Q: The target is a phage protein from Eubacteriales, possibly a single domain of it: MTIYVLHGYADGLIDPIANTDYEKVYEAMKTAYENALDGVTQEDSDREYSFLEGWSATAVVHGEWKEWQIARLEV

The starting nanobody, numbered sequentially along its chain, is: DVQLVESGGGLVHPGGSLRLSCAASGRTSSIRKMGWFRQAPGKDREFVAAIRLDDGKTYYADSVQGRFTISRDNDKNSVYLQMNSLKPEDTAVYYCAAPALYYEGGVPIIGIYWGRGTQVTVSS

The two are predicted to dock like this:
Amino acid sequence: MTIYVLHGYADGLIDPIANTDYEKVYEAMKTAYENALDGVTQEDSDREYSFLEGWSATAVVHGEWKEWQIARLEV
Amino acid sequence: DVQLVESGGGLVHPGGSLRLSCAASGRTSSIRKMGWFRQAPGKDREFVAAIRLDDGKTYYADSVQGRFTISRDNDKNSVYLQMNSLKPEDTAVYYCAAPALYYEGGVPIIGIYWGRGTQVTVSS
């Protein structure tokens, strides 16, 4: 059975989010990424080094590294 | 765990150059990005540069663009920061950082690993 697990570090370890539906896990990652960037529109250097991809997201905000990744697990 | 060790800091005159190194050891197979941050006395830590280890794509803060170059040596699990045209404003402790995975009970966990830092001083 394939499950997808969102894990990350954003001001500490996040609680993992797991689902058999990749799209639900991706939307959770995208939401977390967008929330981390809320209010960062005026600092180009912070925003320029943040990106959302299909299996990971990186946000560098105010000198902190925030990282999310989706793992694919067979259980 | 992962350990990051910075080296190459020192004292240099304005306009000079330094090359910083960051060596990763331990469970390095999950490290896919590495970066440099800096913190001057009395200031917040700020991003300097980052590199994606898979494809070598680089990112720079505006304040260092064109003067600093980040590079990688995947065989040595190391990244480097070549700092040229140094200014007094570049004076700071420089930290290497990397997100990495480890497994605990079969569950992947991301940590952000930081080195202890290396001092760079740009002064007349």

A: All structures and outcomes here come from computational prediction, and none is an experimental measurement.

Q: What happens with K33->S in the nanobody's CDR1, together with I112->Y in CDR3?

A: The pair is predicted to be strongly deleterious. In the starting design, K33 forms a salt bridge with the target's E67, hydrogen-bonds to its T58 and lies against its W65, while I112 rests on the target's Y9 and W65. Serine is short and uncharged, and tyrosine is bulkier than isoleucine. The variant has no reliable predicted placement, and the two effects cannot be separated.

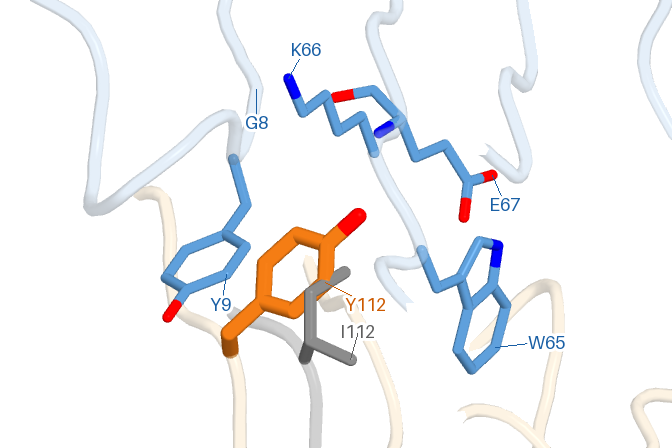
The I112->Y swap near the target's Y9, W65 and E67, with the old side chain gray, the new one orange and target residues blue. Here and below, any dashes link polar atoms that lie close in one sampled model; the discussion ignores those that don't recur across predictions.

Q: And K33->S with A97->M in CDR3?

A: This is a far poorer predicted binder than the starting design. Serine again removes the charge that pairs with the target's E67, and methionine adds length where alanine only grazes the target's W65. With no dependable model of the complex, either swap could be responsible.

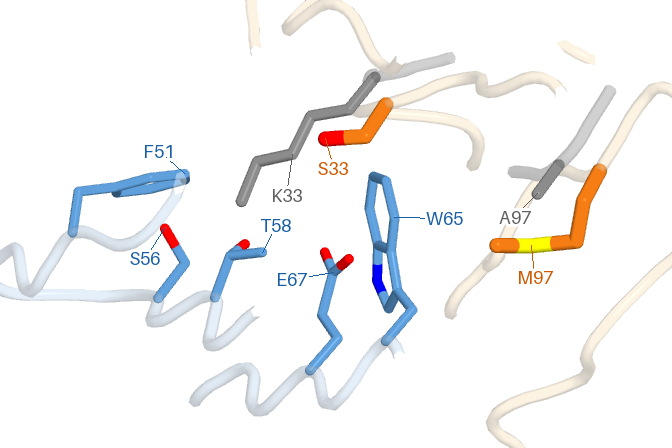
K33->S and A97->M with the target's T58, W65 and E67.

Q: What does I110->L do in CDR3?

A: It is predicted to be neutral, so the starting design remains the current lead. Isoleucine lies across the target's H7, G8, E67, W68 and Q69, and leucine keeps all but W68. A nonpolar side chain of the same size seems to serve equally well despite its different branching.

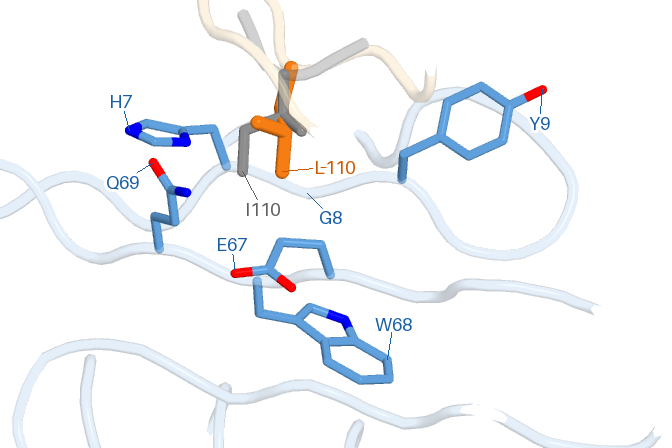
I110->L among the target's H7, G8, E67, W68 and Q69.

Q: How about Y59->I in CDR2?

A: That swap is predicted to weaken binding. The tyrosine sits against the target's Y49. Isoleucine still reaches Y49 and also meets the target's E48, but a branched aliphatic group probably makes a less suitable partner for Y49 than a broad aromatic ring does.

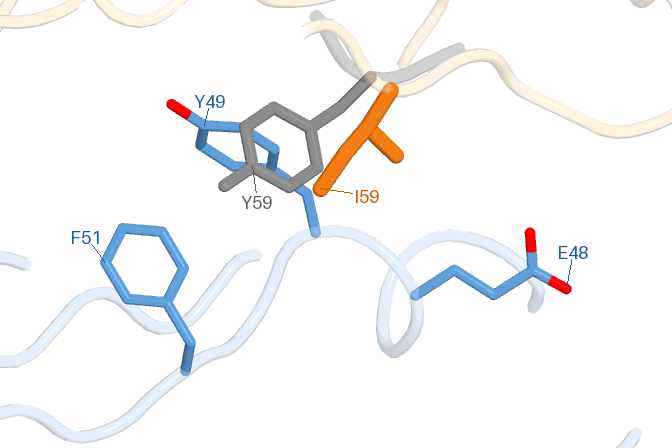
Y59->I beside the target's E48, Y49 and F51.

Q: What comes of M34->W in CDR1 with A97->W?

A: Together they are predicted to destabilize the complex severely. Both original residues only brush the target's W65, and the variant cannot be placed on the target with confidence. The large rings may crowd the interface or the nanobody's own core, where M34 normally points.

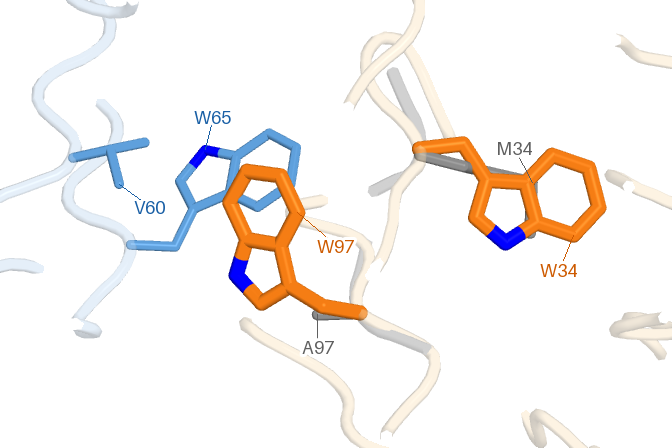
M34->W and A97->W near the target's V60 and W65, with the variant laid onto the earlier design's pose.

Q: What about K33->I alone?

A: It is predicted to be highly deleterious, and no trustworthy arrangement of the complex emerges. Isoleucine keeps some hydrocarbon surface but can offer neither a salt bridge to the target's E67 nor a side-chain hydrogen bond to its T58. Both serine-containing variants also lack those abilities, which suggests that lysine's reach and charged tip matter.

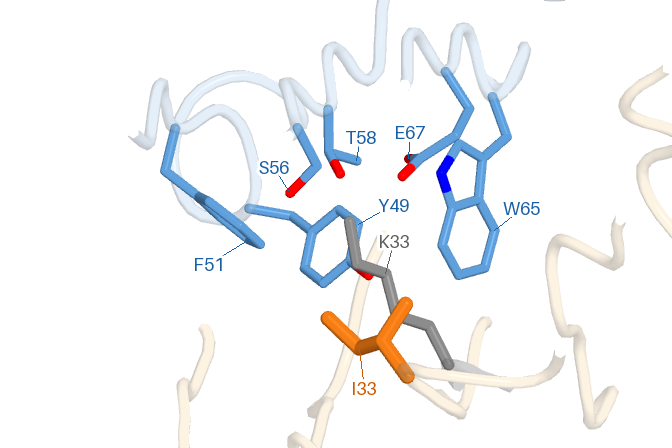
K33->I with the target's T58, W65 and E67.

Q: How does S30->Y in CDR1 fare with P99->S in CDR3?

A: This variant is a better predicted binder and becomes the current lead, carrying both swaps forward. S99 keeps proline's contacts with the target's W65 and E67 and adds a hydrogen bond to E67. Nearby, the binder's P108 gains the target's A71, while the binder's I109 leaves the target's L13. Position 30 makes no consistent contact with either side chain, so the new hydrogen bond is a plausible explanation, although neither swap is tested alone.

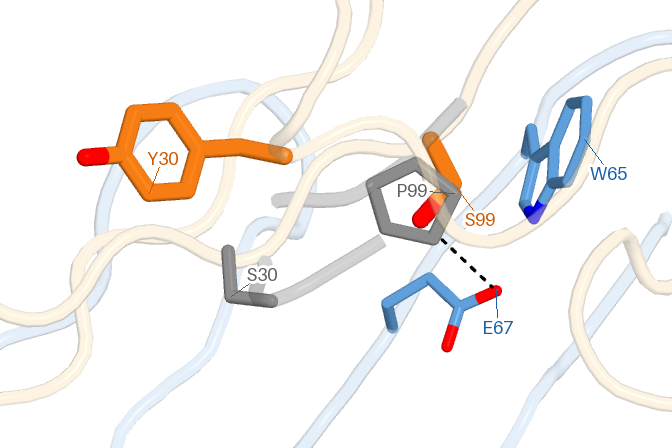
S30->Y and P99->S, with the target's W65 and E67.

Q: What is the effect of L101->I in CDR3?

A: It is predicted to leave binding about the same, and is not kept. Leucine leans on the target's Q69, whereas isoleucine hardly reaches it. That contact appears to contribute little.

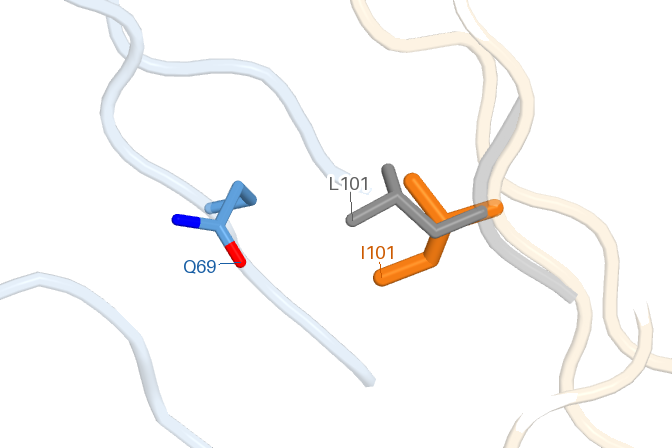
L101->I next to the target's Q69.

Q: And A97->Q?

A: Glutamine is predicted to weaken binding drastically. In the current lead, alanine's methyl group sits against the target's W65. A longer, polar side chain may find neither room nor hydrogen-bond partners there, though the modelled complex is too uncertain to show this.

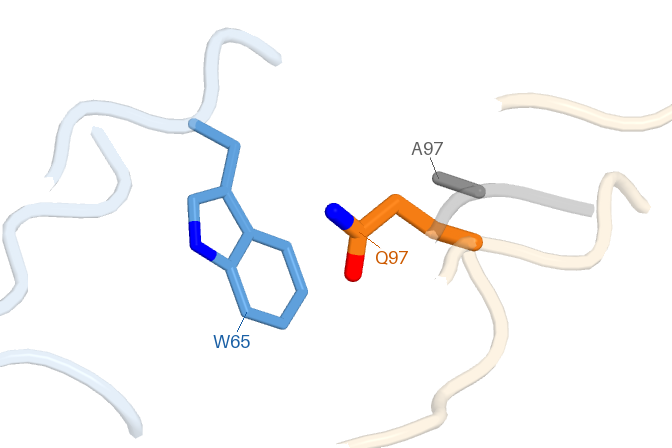
A97->Q beside the target's W65.

Q: What about A97->F?

A: This too is a much poorer predicted binder. Phenylalanine still touches the target's W65, but the binder's S99 loses its close fit against the target's W65 and E67. Every variant with a larger residue at 97 fares badly, polar or not, so limited space is the likely reason.

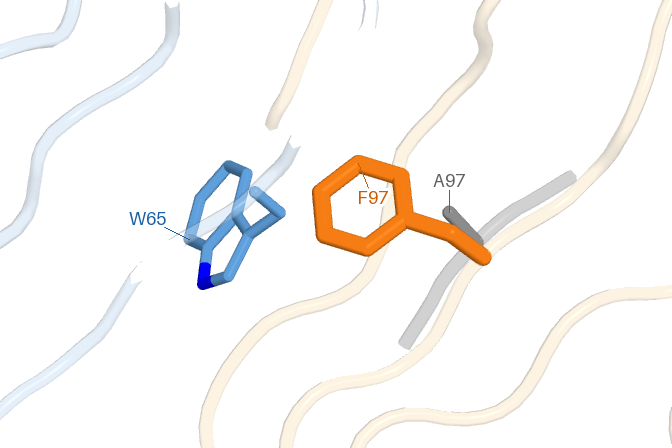
A97->F beside the target's W65.

Q: Does V107->I in CDR3 change anything?

A: The swap is predicted to be neutral, and valine stays. The extra carbon turns a glancing touch on the target's H7 into a fuller contact, but that brings no evident benefit.

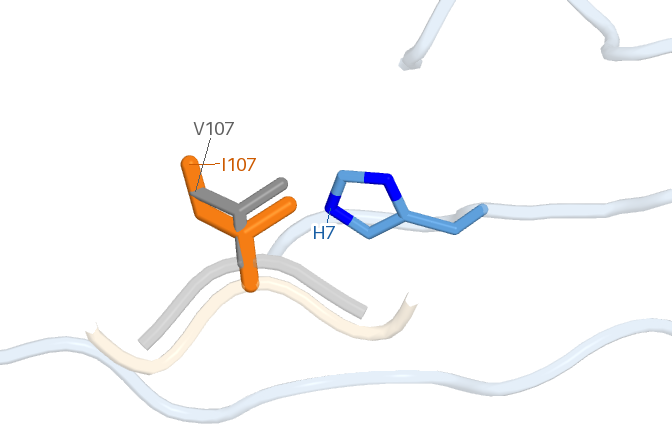
V107->I near the target's H7.

Q: What happens with I110->V and I112->V together?

A: They are predicted to destabilize the complex. Each swap removes a carbon. Position 110 keeps the target's G8, Y9 and E67 but loses its W68, and position 112 keeps the target's Y9 and W65 but loses E67. Reduced coverage of these strands may explain the decline, though each swap's share is unknown.

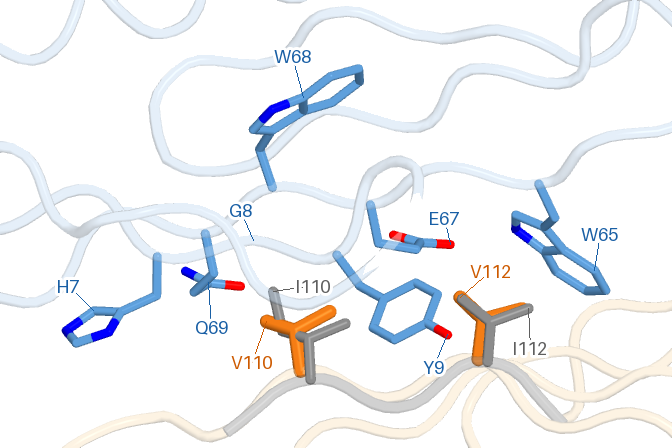
I110->V and I112->V over the target's G8, Y9, W65, E67 and W68.

Q: And I110->P?

A: Proline is predicted to be beneficial, and this variant becomes the current lead. It keeps the target's G8 and Y9 and trades E67 and W68 for H7 and L13, while the binder's S99 loses its hydrogen bond to E67. These contacts do not obviously explain the gain. Proline may hold the loop in a suitable shape while still presenting a nonpolar surface.

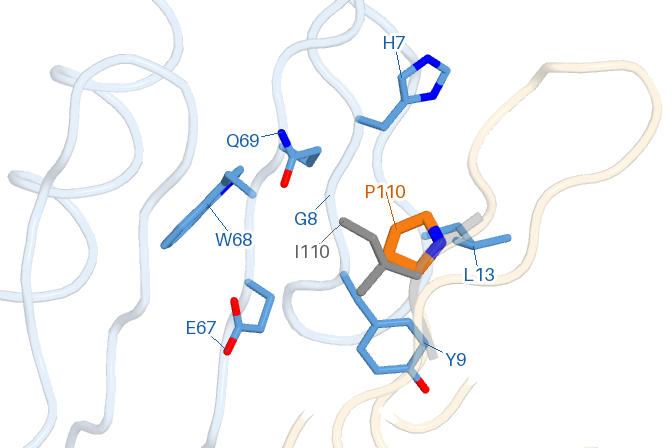
I110->P among the target's H7, G8, Y9, L13, E67 and W68.

Q: What does G111->I do, next door in CDR3?

A: It is predicted to strengthen binding and joins the current lead. Glycine scarcely meets the target's Y9, whereas isoleucine gives that aromatic residue a hydrophobic partner. The surrounding loop seems to settle too: the binder's I109 reaches the target's H7, P110 reaches the target's W68, and S99 regains its hydrogen bond to the target's E67. The salt bridge between the binder's R45 and the target's E64 disappears, apparently an affordable loss.

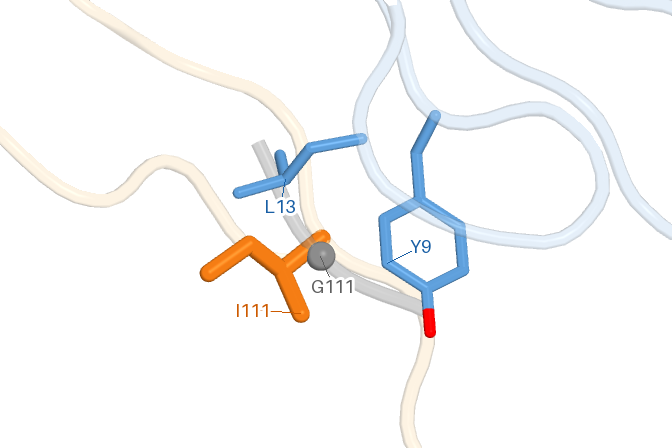
G111->I with the target's Y9 and L13.

Q: How does A50->T in CDR2 turn out?

A: It makes a far poorer predicted binder. Alanine fits against the target's Y49, but threonine loses that contact and only skims the target's W65. Its branched, more polar side chain may disturb a close fit.

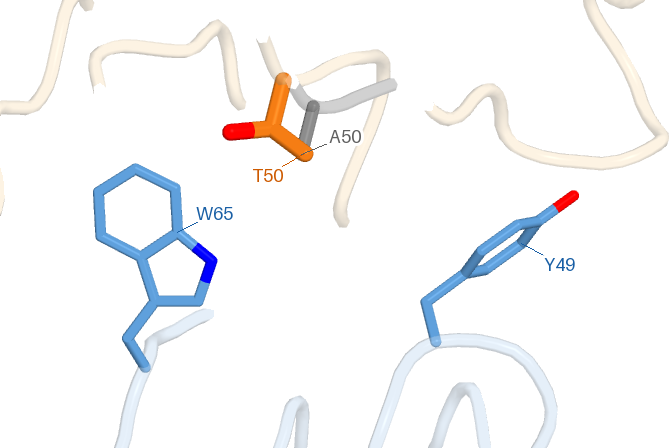
A50->T with the target's Y49 and W65.

Q: What about P110->N?

A: Asparagine is predicted to destabilize the complex greatly. In the current lead, proline nestles against the target's H7, G8, E67, W68 and Q69, while asparagine makes only faint contacts. The binder's S99 and I112 also lose close contact with the target's E67, and its V107 leaves the target's L73. A restored salt bridge from the binder's R45 to the target's E64 and a backbone hydrogen bond between the binder's P108 and the target's H7 do not compensate. Losing both rigidity and nonpolar surface probably loosens the loop.

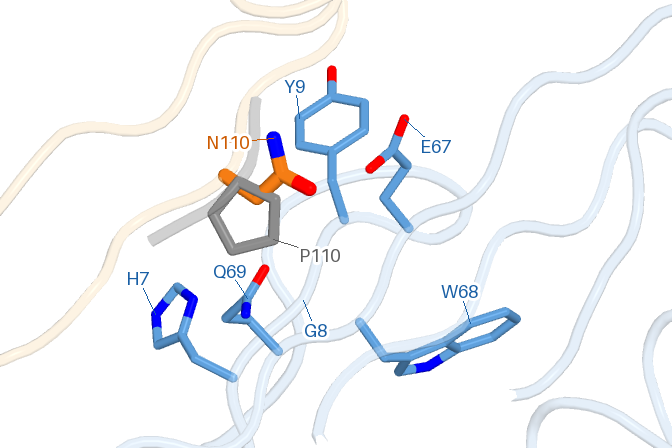
P110->N among the target's H7, G8, E67, W68 and Q69.

Q: And V107->N with I112->V?

A: The combination is predicted to be neutral, so neither swap is kept. N107 retains valine's contact with the target's L73 and adds a hydrogen bond to its H7, and the binder's L101 picks up the target's Q69. V112 stays on the target's Y9 and W65 but loses E67. The effects could each be small, or they could cancel.

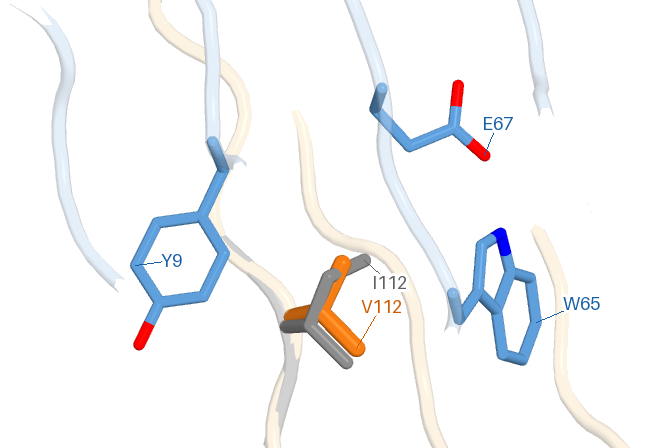
I112->V with the target's Y9, W65 and E67.

Q: Which design is best overall?

A: The one carrying S30->Y, P99->S, I110->P and G111->I. It is a far better predicted binder than the start, with a confidently modelled interface. Its sequence is: DVQLVESGGGLVHPGGSLRLSCAASGRTSYIRKMGWFRQAPGKDREFVAAIRLDDGKTYYADSVQGRFTISRDNDKNSVYLQMNSLKPEDTAVYYCAASALYYEGGVPIPIIYWGRGTQVTVSS

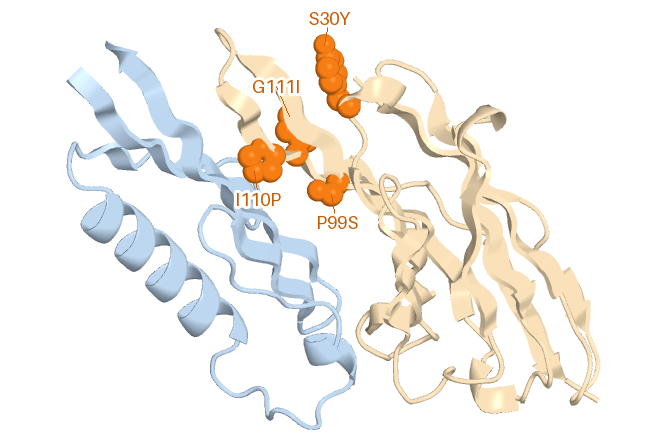
The whole final complex, with the target pale blue, the binder pale orange and the side chains that differ from the start as orange spheres.

Q: What does this target want from a binder?

A: The predictions favor a close fit around the target's W65 and polar partners for its E67. The binder's K33 supplies a long, positive side chain that reaches E67 and the target's T58. S99 adds a hydrogen bond to E67, although its benefit is only seen together with Y30.

Along the target's H7, G8, Y9 and W68, the predictions favor a nonpolar stretch of CDR3, with proline at 110 and isoleucine at 111. Isoleucine at 112 covers the target's Y9 and W65, though valine is tolerated there in one pairing. The target's Y49 appears best served by the binder's aromatic Y59 and small A50. The framework residues F37 and F47 cover the target's V60, and R45 hydrogen-bonds to the backbone of its G63, but none of these is varied. Binder positions 101 and 107 accept the swaps tried without predicted gain.

The changes to avoid, according to the predictions, are removing the lysine at 33, enlarging the alanines at 50 or 97, trading the ring at 59 for isoleucine, and putting a polar residue such as asparagine at 110.